Nanobody swaps against a DUF4363 family protein

The target is a DUF4363 family protein from an Acidimicrobiia bacterium, with this sequence: MSATRLRGLVASTLVVLVLSSCSAARPSWEVWDLTWATAQSAVPSASALVASGESGLCDSGLAQLRSIRSDLVPTPEPLLDETMNDWIETAEAALFACPPINDESYEAAFAELDQLEAAIESLIAGR

The starting nanobody, numbered sequentially like the target, is: QVQLQESGGGLVQAGGSLRLSCAASGSIASLDYMGWYRQAPGKLRELVAAIISDGRIRYADSVKGRFTISRDNAKNTVYLQMNSLKAEDTAVYYCNASEKIGGYSYDYWGQGTQVTVSS

Modelled complex:
Amino acid sequence: MSATRLRGLVASTLVVLVLSSCSAARPSWEVWDLTWATAQSAVPSASALVASGESGLCDSGLAQLRSIRSDLVPTPEPLLDETMNDWIETAEAALFACPPINDESYEAAFAELDQLEAAIESLIAGR
Amino acid sequence: QVQLQESGGGLVQAGGSLRLSCAASGSIASLDYMGWYRQAPGKLRELVAAIISDGRIRYADSVKGRFTISRDNAKNTVYLQMNSLKAEDTAVYYCNASEKIGGYSYDYWGQGTQVTVSS
């Protein structure tokens, strides 16, 4: 009787704590895919940045990305979370440092973005 | 787990000044990004100024030379000094911050403070 009551009380407490700590829900693929498409559109291509000659594309991209980043992680698939987080941090760092952009600086930053996007798209394709 | 409290907004005449403050409180590990964004009715939210933990700063072109962002790391507070205010600066100003926990970044937004510049 006492051992069963002790297990029951501990189990009830653990259930409450687990429910409280597991309150975050993962989005559906349908919802998340739209958010991901928006995030990709927020990052101008290297050629668009060169053609524009302005930092305004970086500013609007950064504002857009900051507005939606809490909807990008957690992803629908836990295995994607780390790579998506890396993409977000790399994209924001690139947009934050965007001007002045020279050939060597932005090539390195956007090459890393291209690699992360390829990894993300590979994980999405394997779903 | 992090709350952002904005203050300092209000009504000011063109050419005037305001200072905004945003204090972060709660269970704070490490704030690696703090900044200000603004949104006028019918427009998208836009960057005003941001500062990252290594001290690098970014300003929108429209505010350079007029606005100054600064950060007090001991108080987890970011400030925006706004000088030479123009009617086009009228907007709701939002504080934004990021916290890095276990290699992941979590972001937080304040509720916004109204800045109105009369001509």

Every structure and binding outcome here is a computational prediction, and none comes from an assay.

The first design, G102S, leaves predicted binding about the same. Neither glycine nor serine at this CDR3 position makes steady contact with the target, so the added hydroxyl has no evident partner. The starting nanobody remains the incumbent, the best design so far, on which each new design is built and against which it is judged.

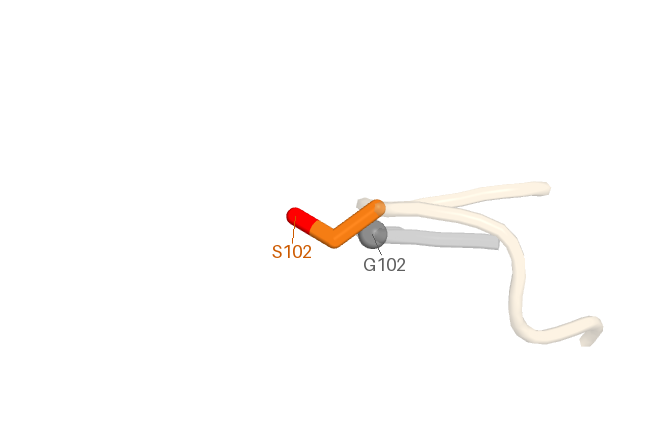
G102S, with no target residue near enough to draw; close-ups show old side chains in gray, new ones in orange and target residues in blue. These views use one predicted model apiece and draw its polar contacts as dashes; the text counts only contacts that most of the models share.

I52W/I57R gives a much poorer predicted binder. In the incumbent's CDR2, Ile52 rests against target Phe96 and Ile57 just grazes it. After the swaps, the nanobody cannot be placed reliably on the target. Tryptophan may be too bulky, or arginine unwelcome near the ring, but the two effects cannot be separated.

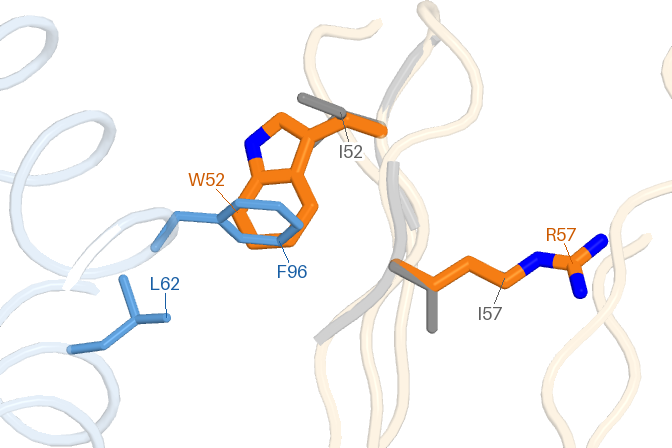
I52W/I57R laid onto the incumbent's pose, with target Leu62 and Phe96.

A50P/I101R/G102S is a better predicted binder and becomes the incumbent. In CDR2, Ala50 only brushes target Phe96, whereas Pro50 sits against it, and framework Leu47 gains contact with target Leu62. Binder Ser98 loses its hydrogen bond to target Arg66. CDR3 positions 101 and 102 have no steady contact before or after. A better-filled hydrophobic patch is a plausible explanation, though this design alone cannot credit the proline.

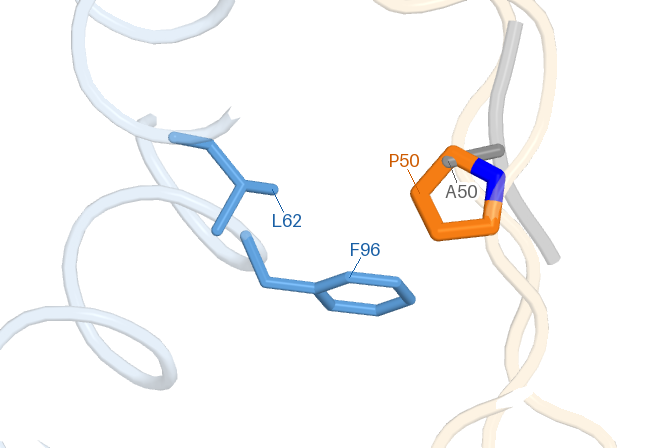
A50P with target Leu62 and Phe96.

P50A/A97P/S105G is expected to hurt badly. Ala50 still meets target Phe96, and binder position 97 stays at the fringe of target Arg66. The conspicuous change is in CDR3, where Ser105 hydrogen bonds to target Arg69 and Glu89 and, through its backbone, to target Asn85. Gly105 holds none of these, and the salt bridge from binder Lys100 to target Glu89 also goes. Binder Arg101 finds new contacts, but the loop appears to have lost an anchor.

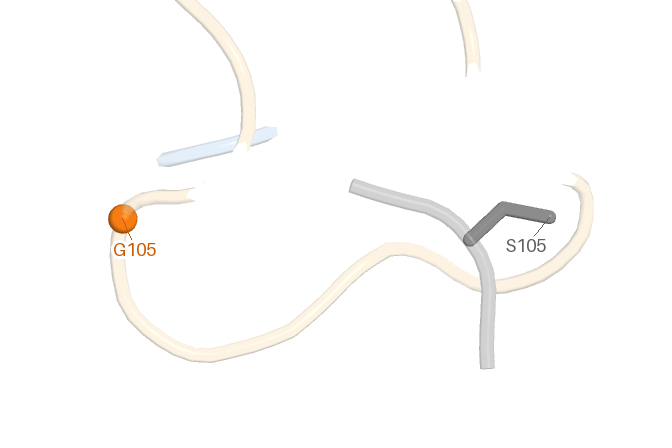
S105G, with the old binder laid onto the new pose and no target residue near enough to draw.

The single swap N96K makes a far poorer predicted binder. Binder Asn96, at the base of CDR3, hydrogen bonds to target Arg66, and with lysine there no dependable binding mode emerges. A longer, positively charged side chain beside an arginine probably brings both crowding and repulsion.

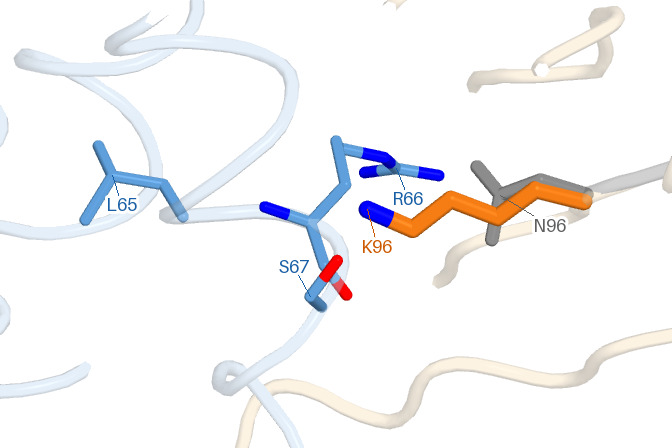
N96K laid onto the incumbent's pose, with target Leu65, Arg66 and Ser67.

R58Y is also expected to hurt severely. Arg58 in CDR2 forms a salt bridge with target Asp59, hydrogen bonds to the backbone of target Phe96 and lies against that residue. The tyrosine variant has no trustworthy placement. Tyrosine could offer a surface to the ring, but it lacks arginine's charge and spread of hydrogen bond donors, which this site seems to need.

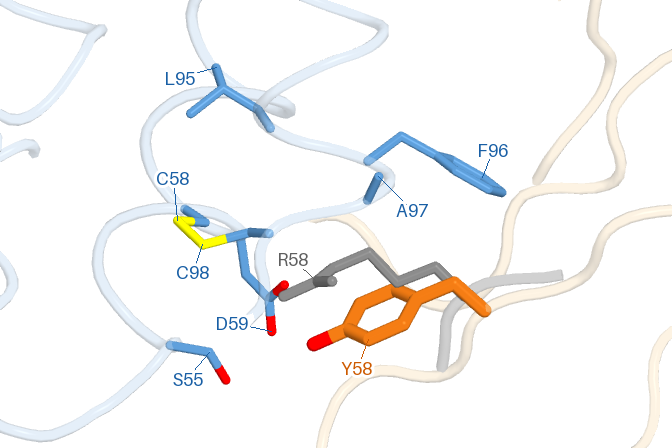
R58Y laid onto the incumbent's pose, with target residues including Asp59, Leu95 and Phe96.

With I52V/G103T/Y104W, the nanobody is a poorer predicted binder. Val52 keeps the contact with target Phe96, and Thr103 keeps the backbone hydrogen bond to target Asn85. Tyr104 lies against target Val73, Asp81 and Asn85, but Trp104 moves over to target Ala24 and Pro74. Binder Lys100 and Ser105 both let go of target Glu89, although binder Arg101 gains a salt bridge with target Asp86. The larger ring may be pulling CDR3 out of position.

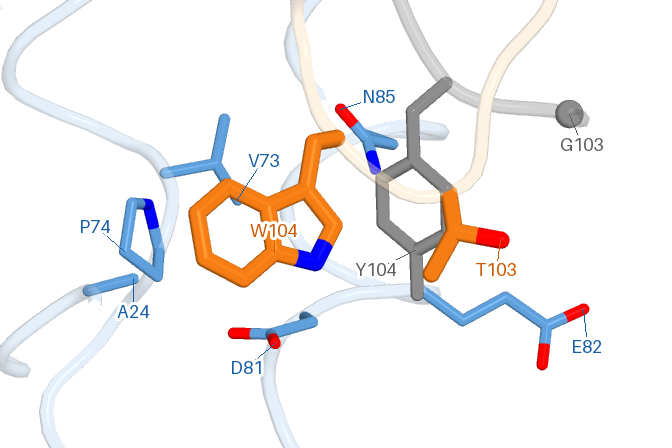
Y104W/G103T with target residues including Ala24, Pro74, Asp81 and Asn85.

P50A/I52R/S105Y is expected to hurt a great deal. Ala50 and Arg52 both still touch target Phe96, but binder Leu47 loses target Leu62. Tyr105 leans on target Arg69 and Ile88 without any of serine's hydrogen bonds, and binder Tyr104 leaves target Asp81 and Asn85. Bulk seems a poor substitute for those bonds, although the other swaps may share the blame.

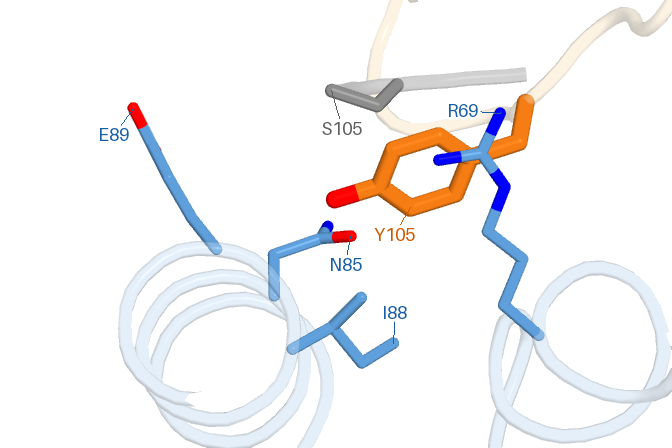
S105Y with target Arg69, Asn85, Ile88 and Glu89.

Y33R/R58P yields a much poorer predicted binder. Tyr33 in CDR1 lies against target Arg66, so arginine here would put like charges together. Proline at binder position 58 cannot reproduce the salt bridge to target Asp59 or the hydrogen bond to the target backbone. Either could explain why the modelled complex becomes uncertain.

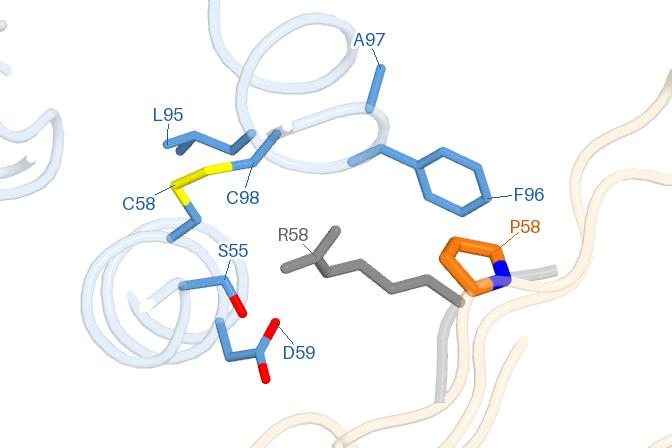
R58P laid onto the incumbent's pose, with target residues including Asp59, Phe96 and Cys98.

P50A on its own is expected to hurt. Alanine only skims target Phe96, binder Leu47 loses target Leu62, and binder Tyr104 loses target Asp81. Binder Ser98 regains its hydrogen bond to target Arg66, which evidently does not compensate. This reversal isolates Pro50 as a real contributor to the prediction, probably because its compact nonpolar ring fills the space beside the phenylalanine.

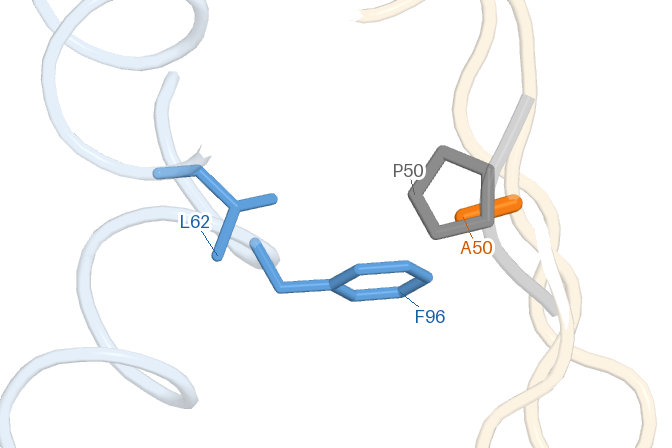
P50A with target Leu62 and Phe96.

D107N produces a far poorer predicted binder. Asp107 in CDR3 forms salt bridges with target Arg66 and Arg69, despite sitting near the like-charged target Glu92. Asparagine has nearly the same shape but no charge, and the variant cannot be positioned with confidence. This points to the negative charge as the important property.

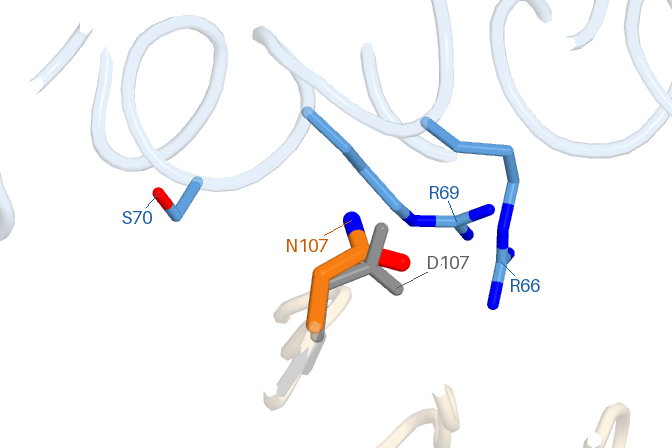
D107N laid onto the incumbent's pose, with target Arg66, Arg69 and Ser70.

Y104L/S105T is expected to help, and takes over as the incumbent. Leu104 keeps tyrosine's contact with target Asn85 while giving up target Val73 and Asp81. Thr105 preserves serine's hydrogen bonds to target Arg69, Glu89 and Asn85, and adds close contact with Arg69, presumably through its methyl group. Binder Gly103 loses its backbone bond to Asn85. The pair may seat the loop more snugly, but neither swap can be credited alone.

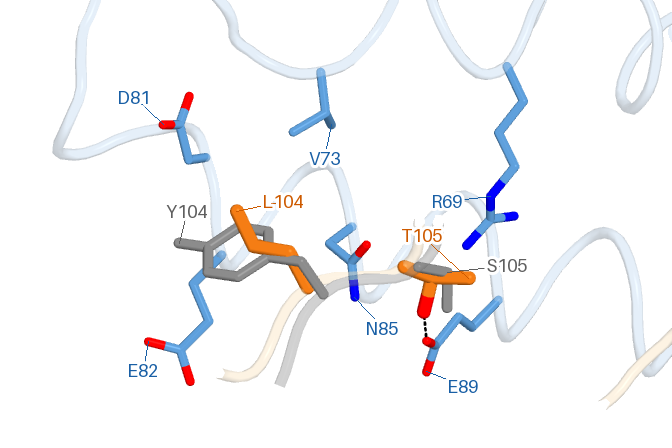
S105T/Y104L with target residues including Arg69, Asp81, Asn85 and Glu89.

S98G gives a better predicted binder and is carried forward. Ser98 in CDR3 only grazes target Arg66, and glycine makes no steady contact. Around it, framework Tyr37 now hydrogen bonds to Arg66 instead of resting on it, binder Asn96 loses its bond to Arg66, and binder Gly103 recovers its bond to target Asn85. Binder Tyr33 also loses target Phe96, and binder Asp32 comes near the like-charged target Glu89. These mixed changes do not clearly explain the gain; glycine may simply give the loop room to settle.

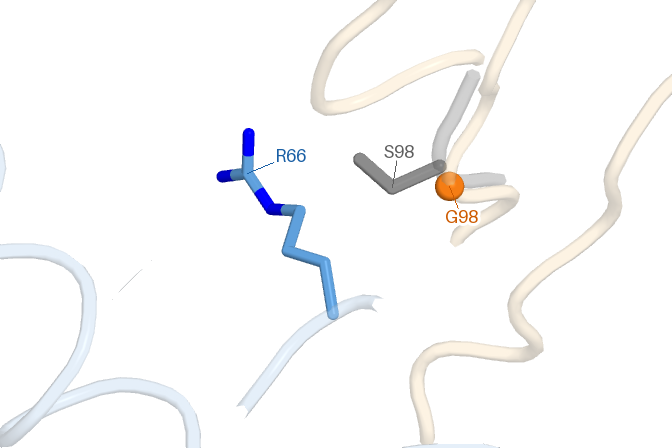
S98G with target Arg66.

R58I/T105E/D107W is a much poorer predicted binder, with no reliable placement on the target. Isoleucine cannot make Arg58's bonds to target Asp59 and to the backbone of target Phe96 and Cys98. Glutamate puts a negative charge where Thr105 bonds to target Glu89, and tryptophan replaces the small, acidic Asp107 beside target Arg69. Any of these could be responsible.

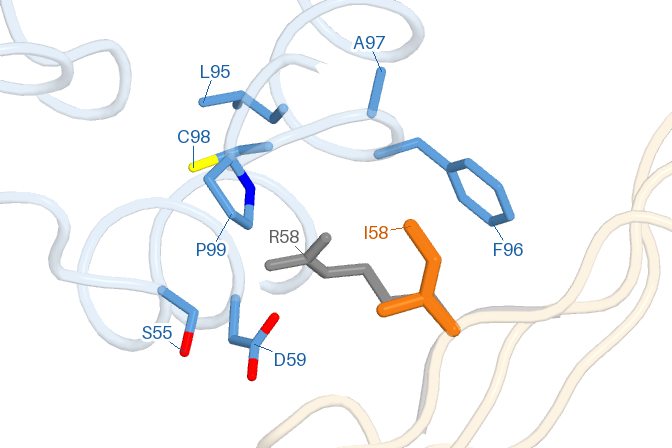
R58I laid onto the incumbent's pose, with target residues including Asp59, Phe96 and Cys98.

R56F/L104F is expected to hurt substantially. In the incumbent, Arg56 of CDR2 lies against target Phe96 and Leu104 against target Asn85. With phenylalanine at both positions, the binding mode is uncertain. Rigid rings may fit less readily than the flexible chains they replace, but the contacts do not reveal which swap matters.

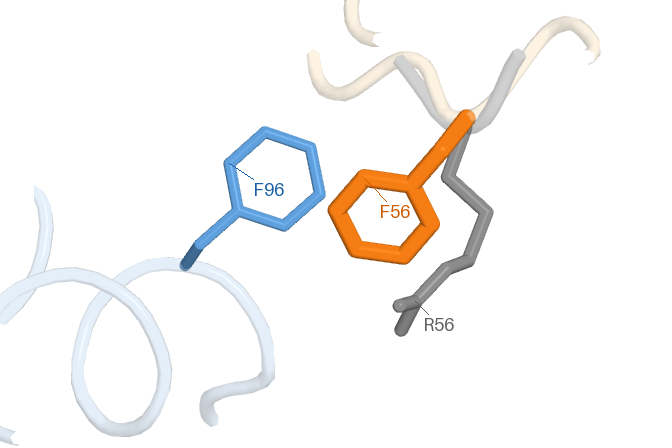
R56F laid onto the incumbent's pose, with target Phe96.

T105D makes a poorer predicted binder. Thr105 touches target Arg69 and hydrogen bonds to target Asn85 and Glu89, whereas Asp105 has no steady contact, and binder Gly103 loses Asn85 too. Aspartate might look like a partner for Arg69, but it cannot donate a side-chain hydrogen bond to Glu89 and is probably repelled by it. A hydroxyl can serve both neighbors.

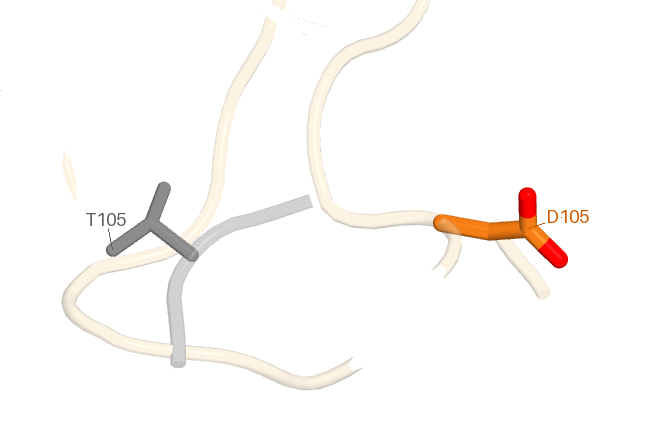
T105D, with the old binder laid onto the new pose and no target residue near enough to draw.

L104Y/T105S, which restores the starting residues, is expected to hurt. Tyr104 reaches target Asp81 instead of target Asn85. Ser105 hydrogen bonds to target Arg69 and Glu89, but lacks threonine's snug contact with Arg69 and its backbone bond to Asn85. The leucine and threonine pair is therefore favored alongside Gly98 as well, though their separate shares remain unknown.

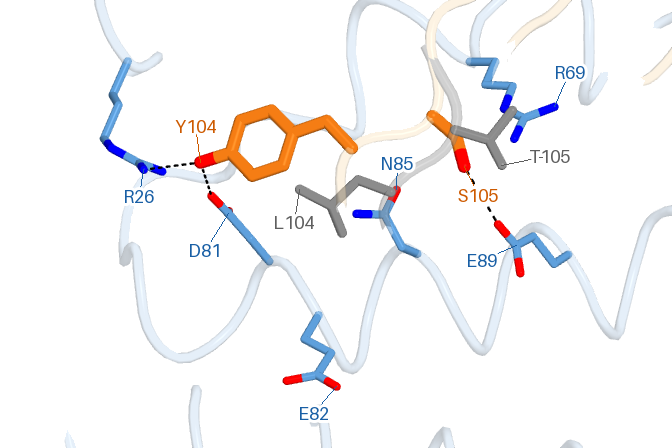
T105S/L104Y with target residues including Arg69, Asp81, Asn85 and Glu89.

P50D/R56N/D107E is a far poorer predicted binder and cannot be placed dependably. Pro50 and Arg56 both lie against target Phe96, and their short polar replacements probably suit that hydrophobic surface badly. Glu107 keeps aspartate's charge beside target Arg69 but is longer; its own effect is not isolated.

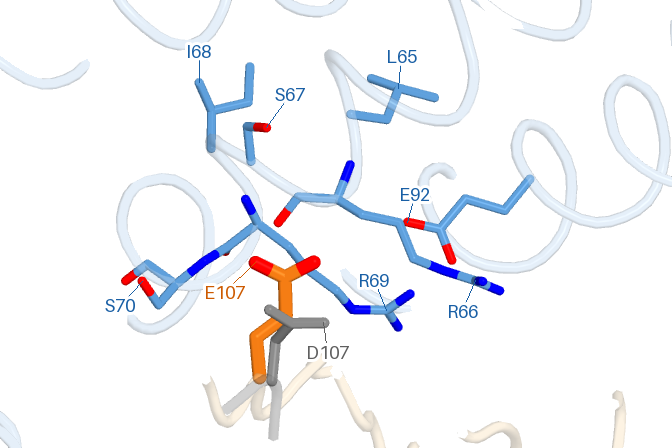
D107E laid onto the incumbent's pose, with target residues including Arg66, Arg69 and Glu92.

The best design overall carries A50P/S98G/I101R/G102S/Y104L/S105T. It is a much better predicted binder than the start, and its interface is modelled with confidence. Its sequence is: QVQLQESGGGLVQAGGSLRLSCAASGSIASLDYMGWYRQAPGKLRELVAPIISDGRIRYADSVKGRFTISRDNAKNTVYLQMNSLKAEDTAVYYCNAGEKRSGLTYDYWGQGTQVTVSS

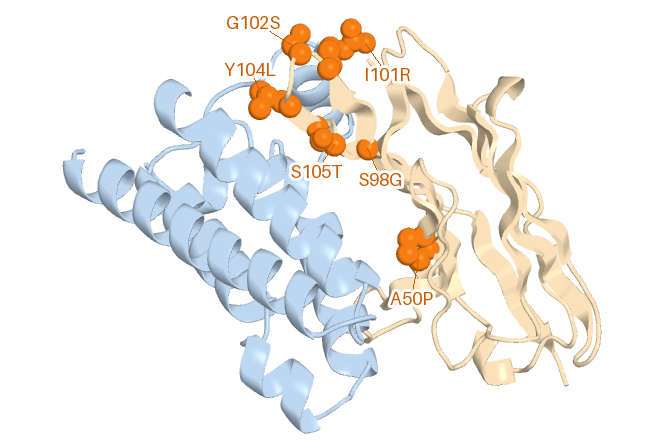
The final complex, with the target in pale blue, the binder in pale orange and side chains that differ from the start as orange spheres.

On this largely helical site, the predictions favor close nonpolar contact around target Phe96 and Leu62, supplied by binder Pro50, Ile52 and Leu47, with Arg56 also against the phenylalanine. They favor arginine at binder position 58, where it reaches both target Asp59 and the target backbone. Around target Arg66 and Arg69, they favor keeping binder Tyr33, Tyr37, Asn96, Asp107 and Trp109, with glycine at position 98. Toward target Asn85 and Glu89, they favor a small hydroxyl side chain at binder position 105, best as threonine paired with Leu104, while binder Lys100 supplies a salt bridge to Glu89.

The predictions argue against adding positive charge beside target Arg66, neutralizing binder Asp107, replacing binder Arg58, shrinking Pro50 to alanine or putting an acid at binder position 105. Designs that introduce large aromatic side chains also fare poorly, although most contain other swaps. Binder Arg101 and Ser102 make no steady target contact in the best design, and neither has been shown to help.